Mutations in a nanobody modelled against an NTF2 family protein

The target, a nuclear transport factor 2 (NTF2) family protein from Actinomycetes: MSDGAQDIPTSSPPAWAHEIGVLSLGPVSEVPSSLAEIADRMLIQETASRYALAYDERRLDVLADVFAEDVTFAYSISGGGYGESKGRETVIAWLHEIMQGQTDQRRHVCANFVVEELAADRAVVTTYLALFASDTETRLVTTGFYRMELCKSDGKWRLSYVYDGLDRPF

The starting nanobody, numbered sequentially along the chain: EVQLVESGGGLVQTGDSLRLSCAASGSIFSGSVMAWFRQAPGKQRELVARVNGEGDAYYADFAKVRFTISRDTAKQTVYLQMSSLRPEDTAVYYCAVLTPTGDYWGQGTQVTVSS

Folding the sequences together gives this model.
């Protein structure tokens, strides 16, 4: 993903899933060289998970804690639609408006977590998404993936860029 | 709560033009993909066109030549300009907001194209 610019063309394919194998994955990770690196790998996964839980539990205060001040949240839907919101307060207001129209319990389940890049104060990760919703029944809403960029400041890892690629046409 | 208000539908003749409008609430409009869908009697709802906050548009094959989607950020409104209308364009047209966690739909506006 680019660092804040959307590069998906207006004539994008009908569905993300039609282009099998498009996610870039690096080589198998080497053994961590320090306790600090091990802690970073654990905290990065927790930060990504806290975003998903905070949305589903409607915790705007937790969302404010996991997002960097200058976060960008972007998404694409099948058929190449692309949306984008920039800035922590703007992103949270946007997510809040979305969640207010939802009367079911959402479950953003993230799995298959891969750290693509790790430096002392930045990281790039990929994870799959399965999104479920429940009211009188439980249904699969969509599948997809996140590519997340994180920054570390004051000992905390925060999301600086979230890209949500969604597989299902609406 | 997300509110979508469509207008501009009606009865027209083959070859006419018609412009549909949809107004949406603030934060949802700016950050989201806006779309028009249609549903003809006895058929499934189908995408007509969609546009993101940057103005990038995508069209279904049947719409590419005759329809134009656009947005006006100041009015928080998305438009569907329909030209060279045909009887097969007769349908209820729905405005939608397409988000990462689900979609929001207007109540629809009827477009009827007579021969």

All structures and binding effects described here were computed, not measured.

I28R+P100V was computed against the starting design, the initial reference, and came out strongly negative for binding. In the reference, CDR1 residue I28 lay against the target's helical E97 and I98, and CDR3 residue P100 nestled among the target's aromatic F73, Y75 and W94. The mutant could not be placed reliably, and the blame could not be divided between the mutations.

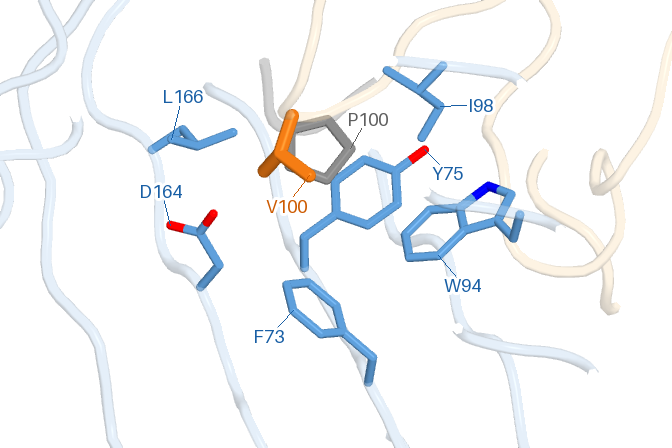
P100V laid onto the reference pose near target F73, Y75 and W94, with the old side chain gray, the new one orange and target residues blue. Throughout, dashed lines are the polar contacts of just the one model drawn; the description keeps to bonds found in a majority of the models.

When introduced into the binder, I28L had essentially no effect on predicted binding. Leucine kept the backbone hydrogen bond to target E97 and the packing against E97 and I98, while the binder's L98 picked up a contact with target F170. Either aliphatic shape seemed to suit this helix surface. The reference was unchanged.

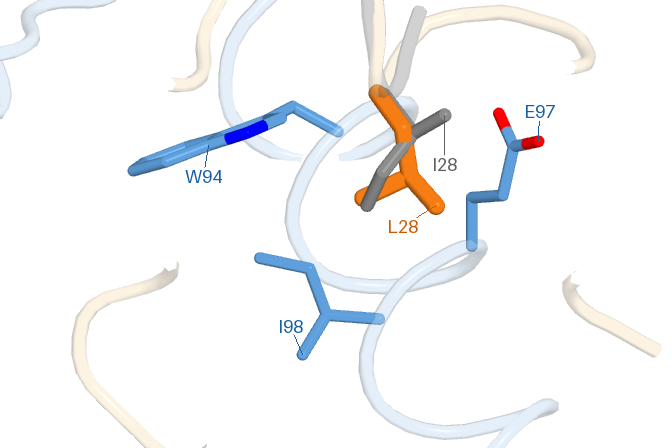
I28L with target W94, E97 and I98.

Carrying P100E, the nanobody was predicted to be a much weaker binder than the reference, and no dependable pose emerged. The mutation put a flexible, charged side chain where proline had met the rings of target F73, Y75 and W94. Burying a carboxylate there would probably be costly, as would giving up proline's restraint on the loop.

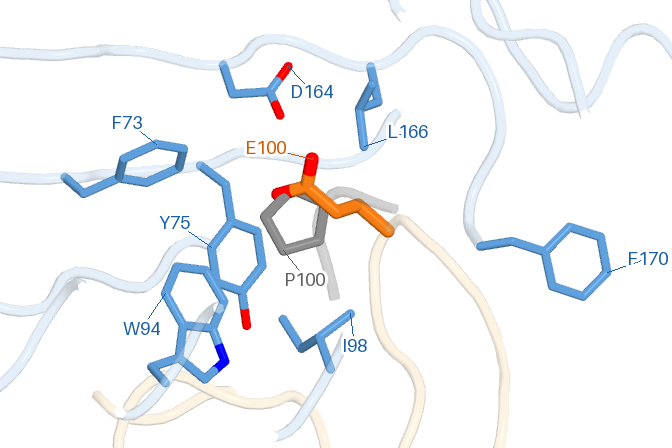
P100E with target F73, Y75, W94 and D164.

S32T rendered the binder less potent in the prediction. In CDR1, S32 had hydrogen-bonded to target W94, whereas threonine only rested against it. The binder's N52 also lost its hydrogen bond to the backbone of target Y82. The added methyl group may have kept the hydroxyl from lining up with the tryptophan.

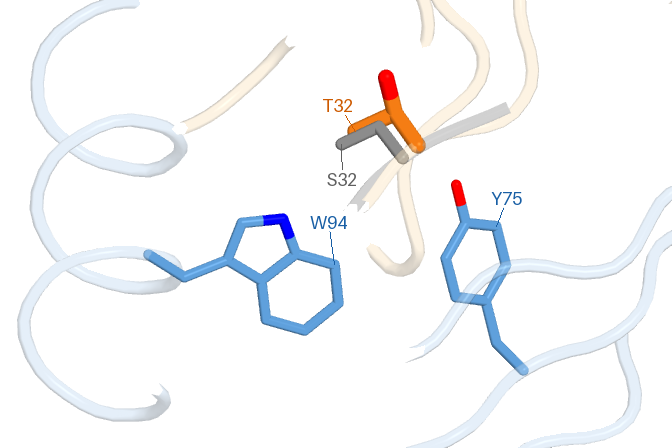
S32T with target Y75 and W94.

S27Y+Y104H was computed to be strongly negative for binding. The backbone of S27 in CDR1 had hydrogen-bonded to target E97. At the end of CDR3, Y104 had hydrogen-bonded to the backbone of target I98 and leaned on I98 and G101. With the mutant's placement uncertain, its contacts offered no way to tell which change mattered.

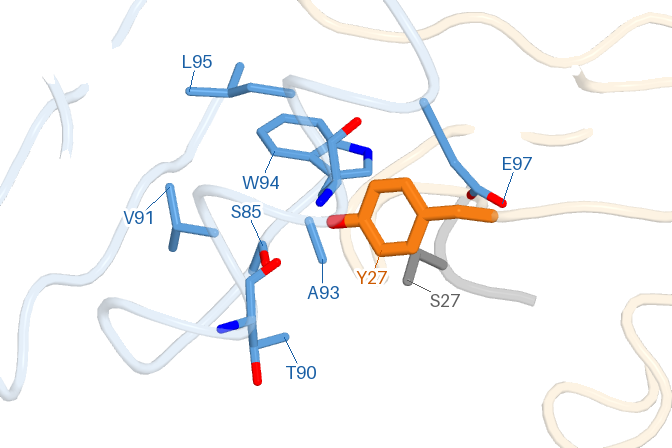
S27Y laid onto the reference pose near target A93, W94 and E97.

Introducing P100L severely impaired predicted binding and again left no trustworthy pose. Leucine is hydrophobic, so charge alone could not account for the results at this position. Valine, glutamate and leucine all lacked proline's compact ring, suggesting that its fit against target Y75 and W94, or the backbone shape it imposed, was what counted.

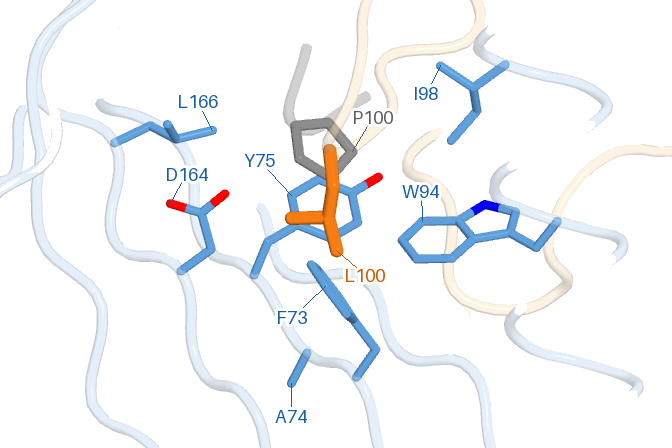
P100L laid onto the reference pose near target F73, Y75, W94 and L166.

With G53S+T101D, the nanobody was predicted to bind more strongly than the reference. In CDR2, G53 had made no lasting contact, but serine hydrogen-bonded to the backbone of target E84. In CDR3, aspartate kept threonine's interactions with target Y55, Q102 and R106, and added a hydrogen bond to H108 and a salt bridge with R106. These gains plausibly outweighed the loss of the bond from binder N52 to target Y82 and the contact from binder L98 to target I77. Neither mutation was tested alone, and both were carried forward in the new reference.

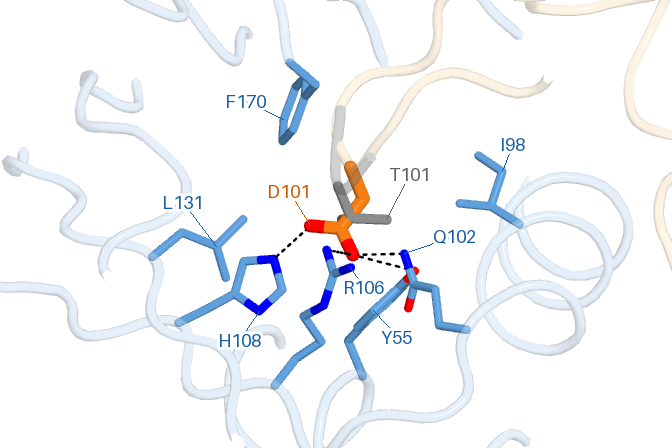
T101D with target Y55, Q102, R106 and H108.

I28L, made on this new reference, rendered the binder neither more nor less potent in the prediction. Leucine gained a backbone hydrogen bond to target E97 but no longer reached I98. Elsewhere, binder N52 regained its bond to target Y82, and binder V2 lost touch with target E97. The small shifts apparently cancelled, and isoleucine stayed.

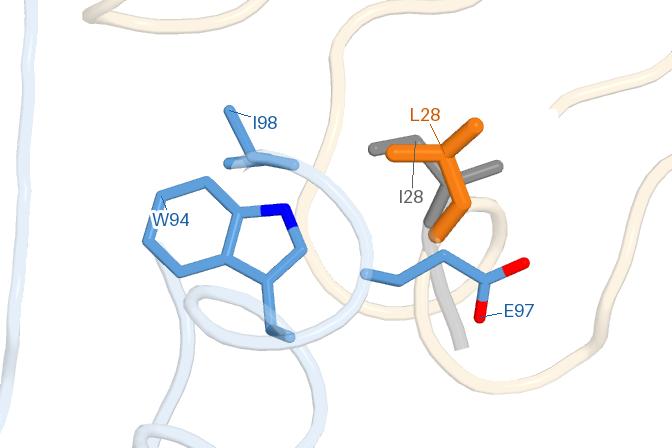
I28L with target W94, E97 and I98.

V33Y was computed to be strongly negative for binding. In CDR1, V33 had lain against target Y75, G81 and Y82, with a backbone hydrogen bond to Y75. Tyrosine kept these contacts, reached target I77 and hydrogen-bonded to the backbone of G80, G81 and Y82, but the whole binder shifted. The ring was probably too large for the original fit, and its extra contacts did not compensate.

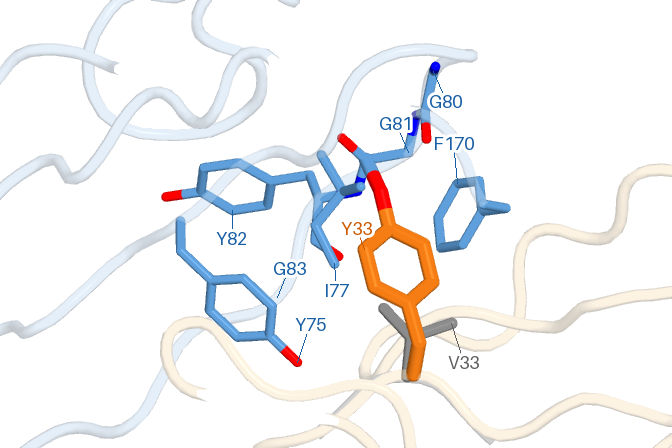
V33Y with target Y75, I77, G80, G81 and Y82.

When introduced together, S32N+D101S greatly impaired predicted binding. N32 traded the hydrogen bond to target W94 for one to Y75, while still touching W94. S101 held on to target Y55 and Q102 but lost the H108 hydrogen bond and the R106 salt bridge. Binder V2 also came away from target E97. Both positions gave up polar interactions, so either or both could have been responsible.

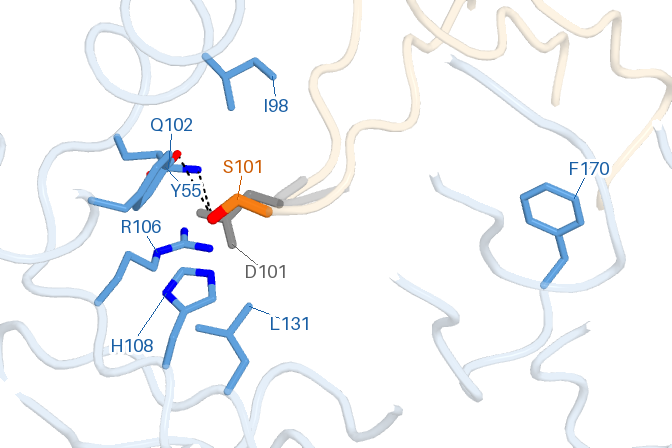
D101S with target Y55, Q102, R106 and H108.

Carrying S53E, the nanobody was expected to be a weaker binder than the reference. Serine's hydrogen bond to the backbone of target E84 disappeared, and glutamate only grazed that residue. A long acidic side chain was likely a poor substitute for a short hydrogen-bond donor, especially beside another glutamate.

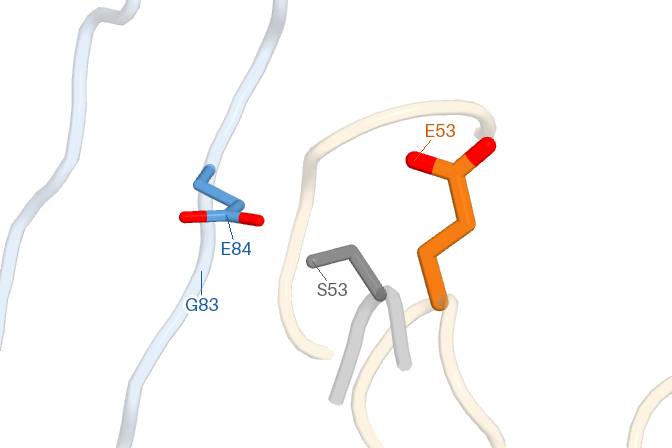
S53E with target G83 and E84.

D101R rendered the binder far less potent in the prediction. Arginine formed a salt bridge with target D164 and hydrogen bonds to Y51 and H108, but gave up the R106 salt bridge and the side-chain hydrogen bonds to Y55 and Q102. The site had accommodated threonine and aspartate, so a bulky cation near target R106 was probably mismatched in both size and charge.

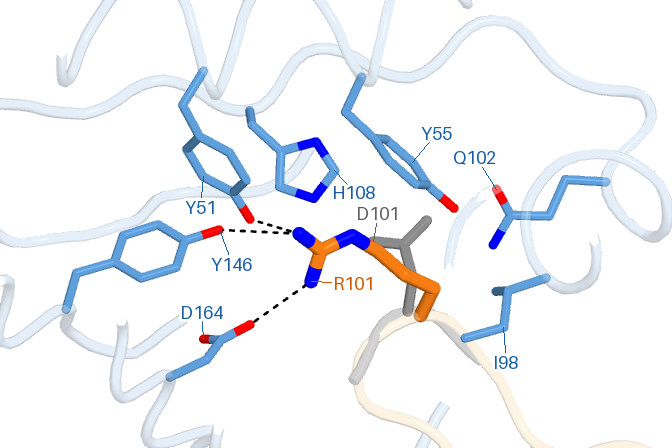
D101R with target Y51, Y55, Q102, H108 and D164.

E54D was computed to be positive for binding. In CDR2, E54 had held its negative charge close to target E84, whereas the shorter aspartate made no persistent contact. The binder's N52 now touched target G81 and hydrogen-bonded to the Y82 backbone, and its L98 returned to target I77. Easing the repulsion may have let the loop settle against the strand. This design became the reference.

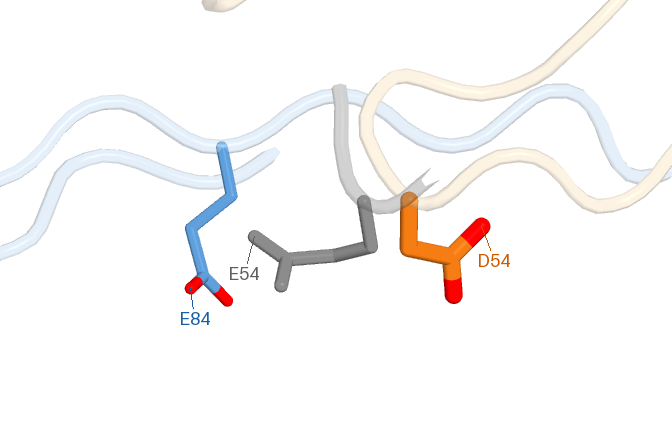
E54D with target E84.

Introducing R50S impaired predicted binding. From CDR2, R50 had stretched across target G80 and G81 and hydrogen-bonded to S12 and the backbone of G79. Serine scarcely reached G81, and the binder's S27 and S53 lost contact with target A93 and G83, respectively. This exposed, glycine-rich stretch seemed to need a long side chain to cover it.

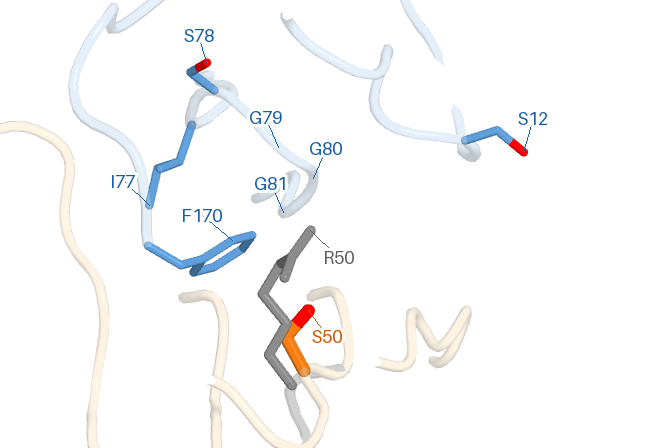
R50S with target S12, G79, G80 and G81.

Carrying D103Y, the nanobody was predicted to be a stronger binder than the reference. In CDR3, D103 had formed a salt bridge with target R168, while tyrosine lay against P169 and F170 in the target's C-terminal loop. Burying these nonpolar rings was presumably worth more than the ion pair. The gain came even though binder L98 left target I77, and binder D101 lost its hydrogen bond to target Y55 and its backbone bond to Q102. Y103 was kept in the new reference.

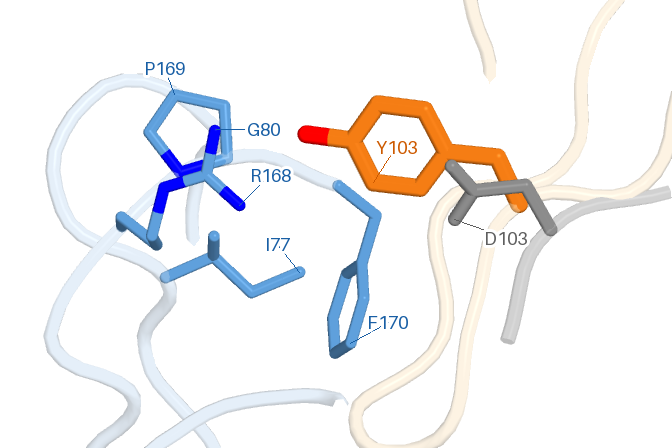
D103Y with target R168, P169 and F170.

Y104I left the binder about as potent as the reference in the prediction. Isoleucine lost tyrosine's hydrogen bond to the target I98 backbone and its packing on I98 and G101, while binder I28 gained a contact with target W94. That gain may have compensated, or Y104 may have contributed less than its contacts implied. The mutation was not adopted.

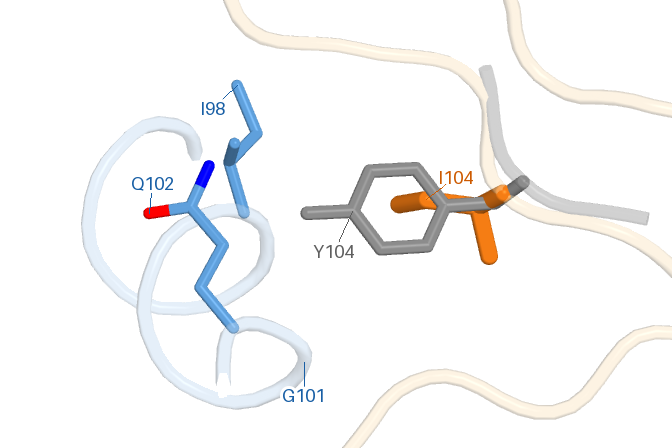
Y104I with target I98, G101 and Q102.

G26N was computed to be flat for binding. In CDR1, glycine had only brushed target E97, and asparagine made no steady contact. New hydrogen bonds from binder E1 to target Q100 and from binder S25 to target E97 brought no clear benefit, perhaps because they lay at the exposed rim. The reference stood.

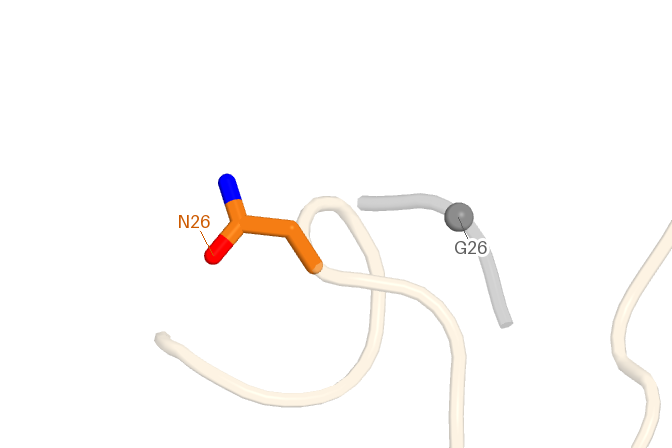
G26N, with the old binder laid onto the new pose and no target residue near enough to draw.

When introduced into the binder, V33D+D101S severely impaired predicted binding, and the complex could not be modelled with confidence. Aspartate put a charge where valine had fitted against target Y75, G81 and Y82, and serine removed the charge that had paired with target R106. Both were plausible liabilities, but their effects were not separated.

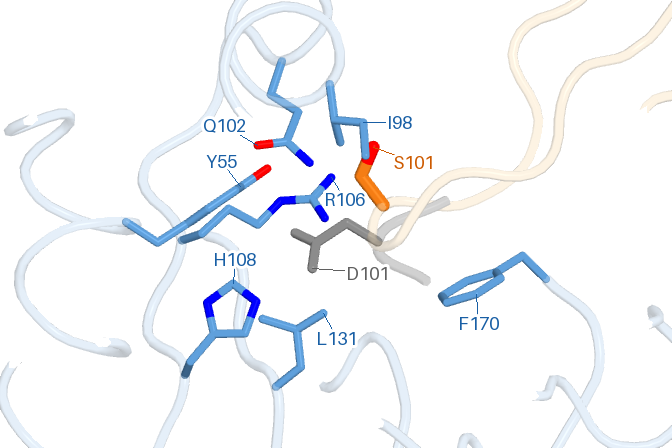
D101S laid onto the reference pose near target Y55, Q102, R106 and H108.

The best design overall carried G53S+E54D+T101D+D103Y. It had a confidently modelled interface and was predicted to bind far better than the starting nanobody.

Its sequence: EVQLVESGGGLVQTGDSLRLSCAASGSIFSGSVMAWFRQAPGKQRELVARVNSDGDAYYADFAKVRFTISRDTAKQTVYLQMSSLRPEDTAVYYCAVLTPDGYYWGQGTQVTVSS

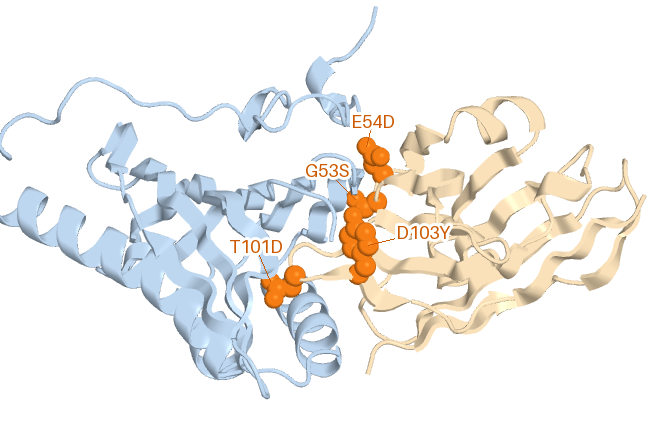
The final complex, with the target pale blue, the binder pale orange and the side chains that differ from the start shown as orange spheres.

Taken together, the predictions favored a CDR3 with proline at 100, against target Y75 and W94, and a short acidic residue at 101, facing target Q102, R106 and H108. They also favored an aromatic ring at binder position 103 to cover target P169 and F170. Replacing the proline or putting arginine at 101 was heavily penalized.

In CDR1, the models preferred serine at 32 for hydrogen bonding to target W94, and a compact hydrophobic residue such as valine at 33. Along the target's G79 to E84 stretch, they favored a CDR2 with a long arginine at 50, a small donor such as serine at 53, and aspartate over glutamate at 54. Binder positions 26, 28 and 104 tolerated asparagine, leucine and isoleucine, respectively, without predicted gain. The features to avoid were extra bulk at binder positions 32 and 33, positive charge near target R106, and long acidic side chains near target E84.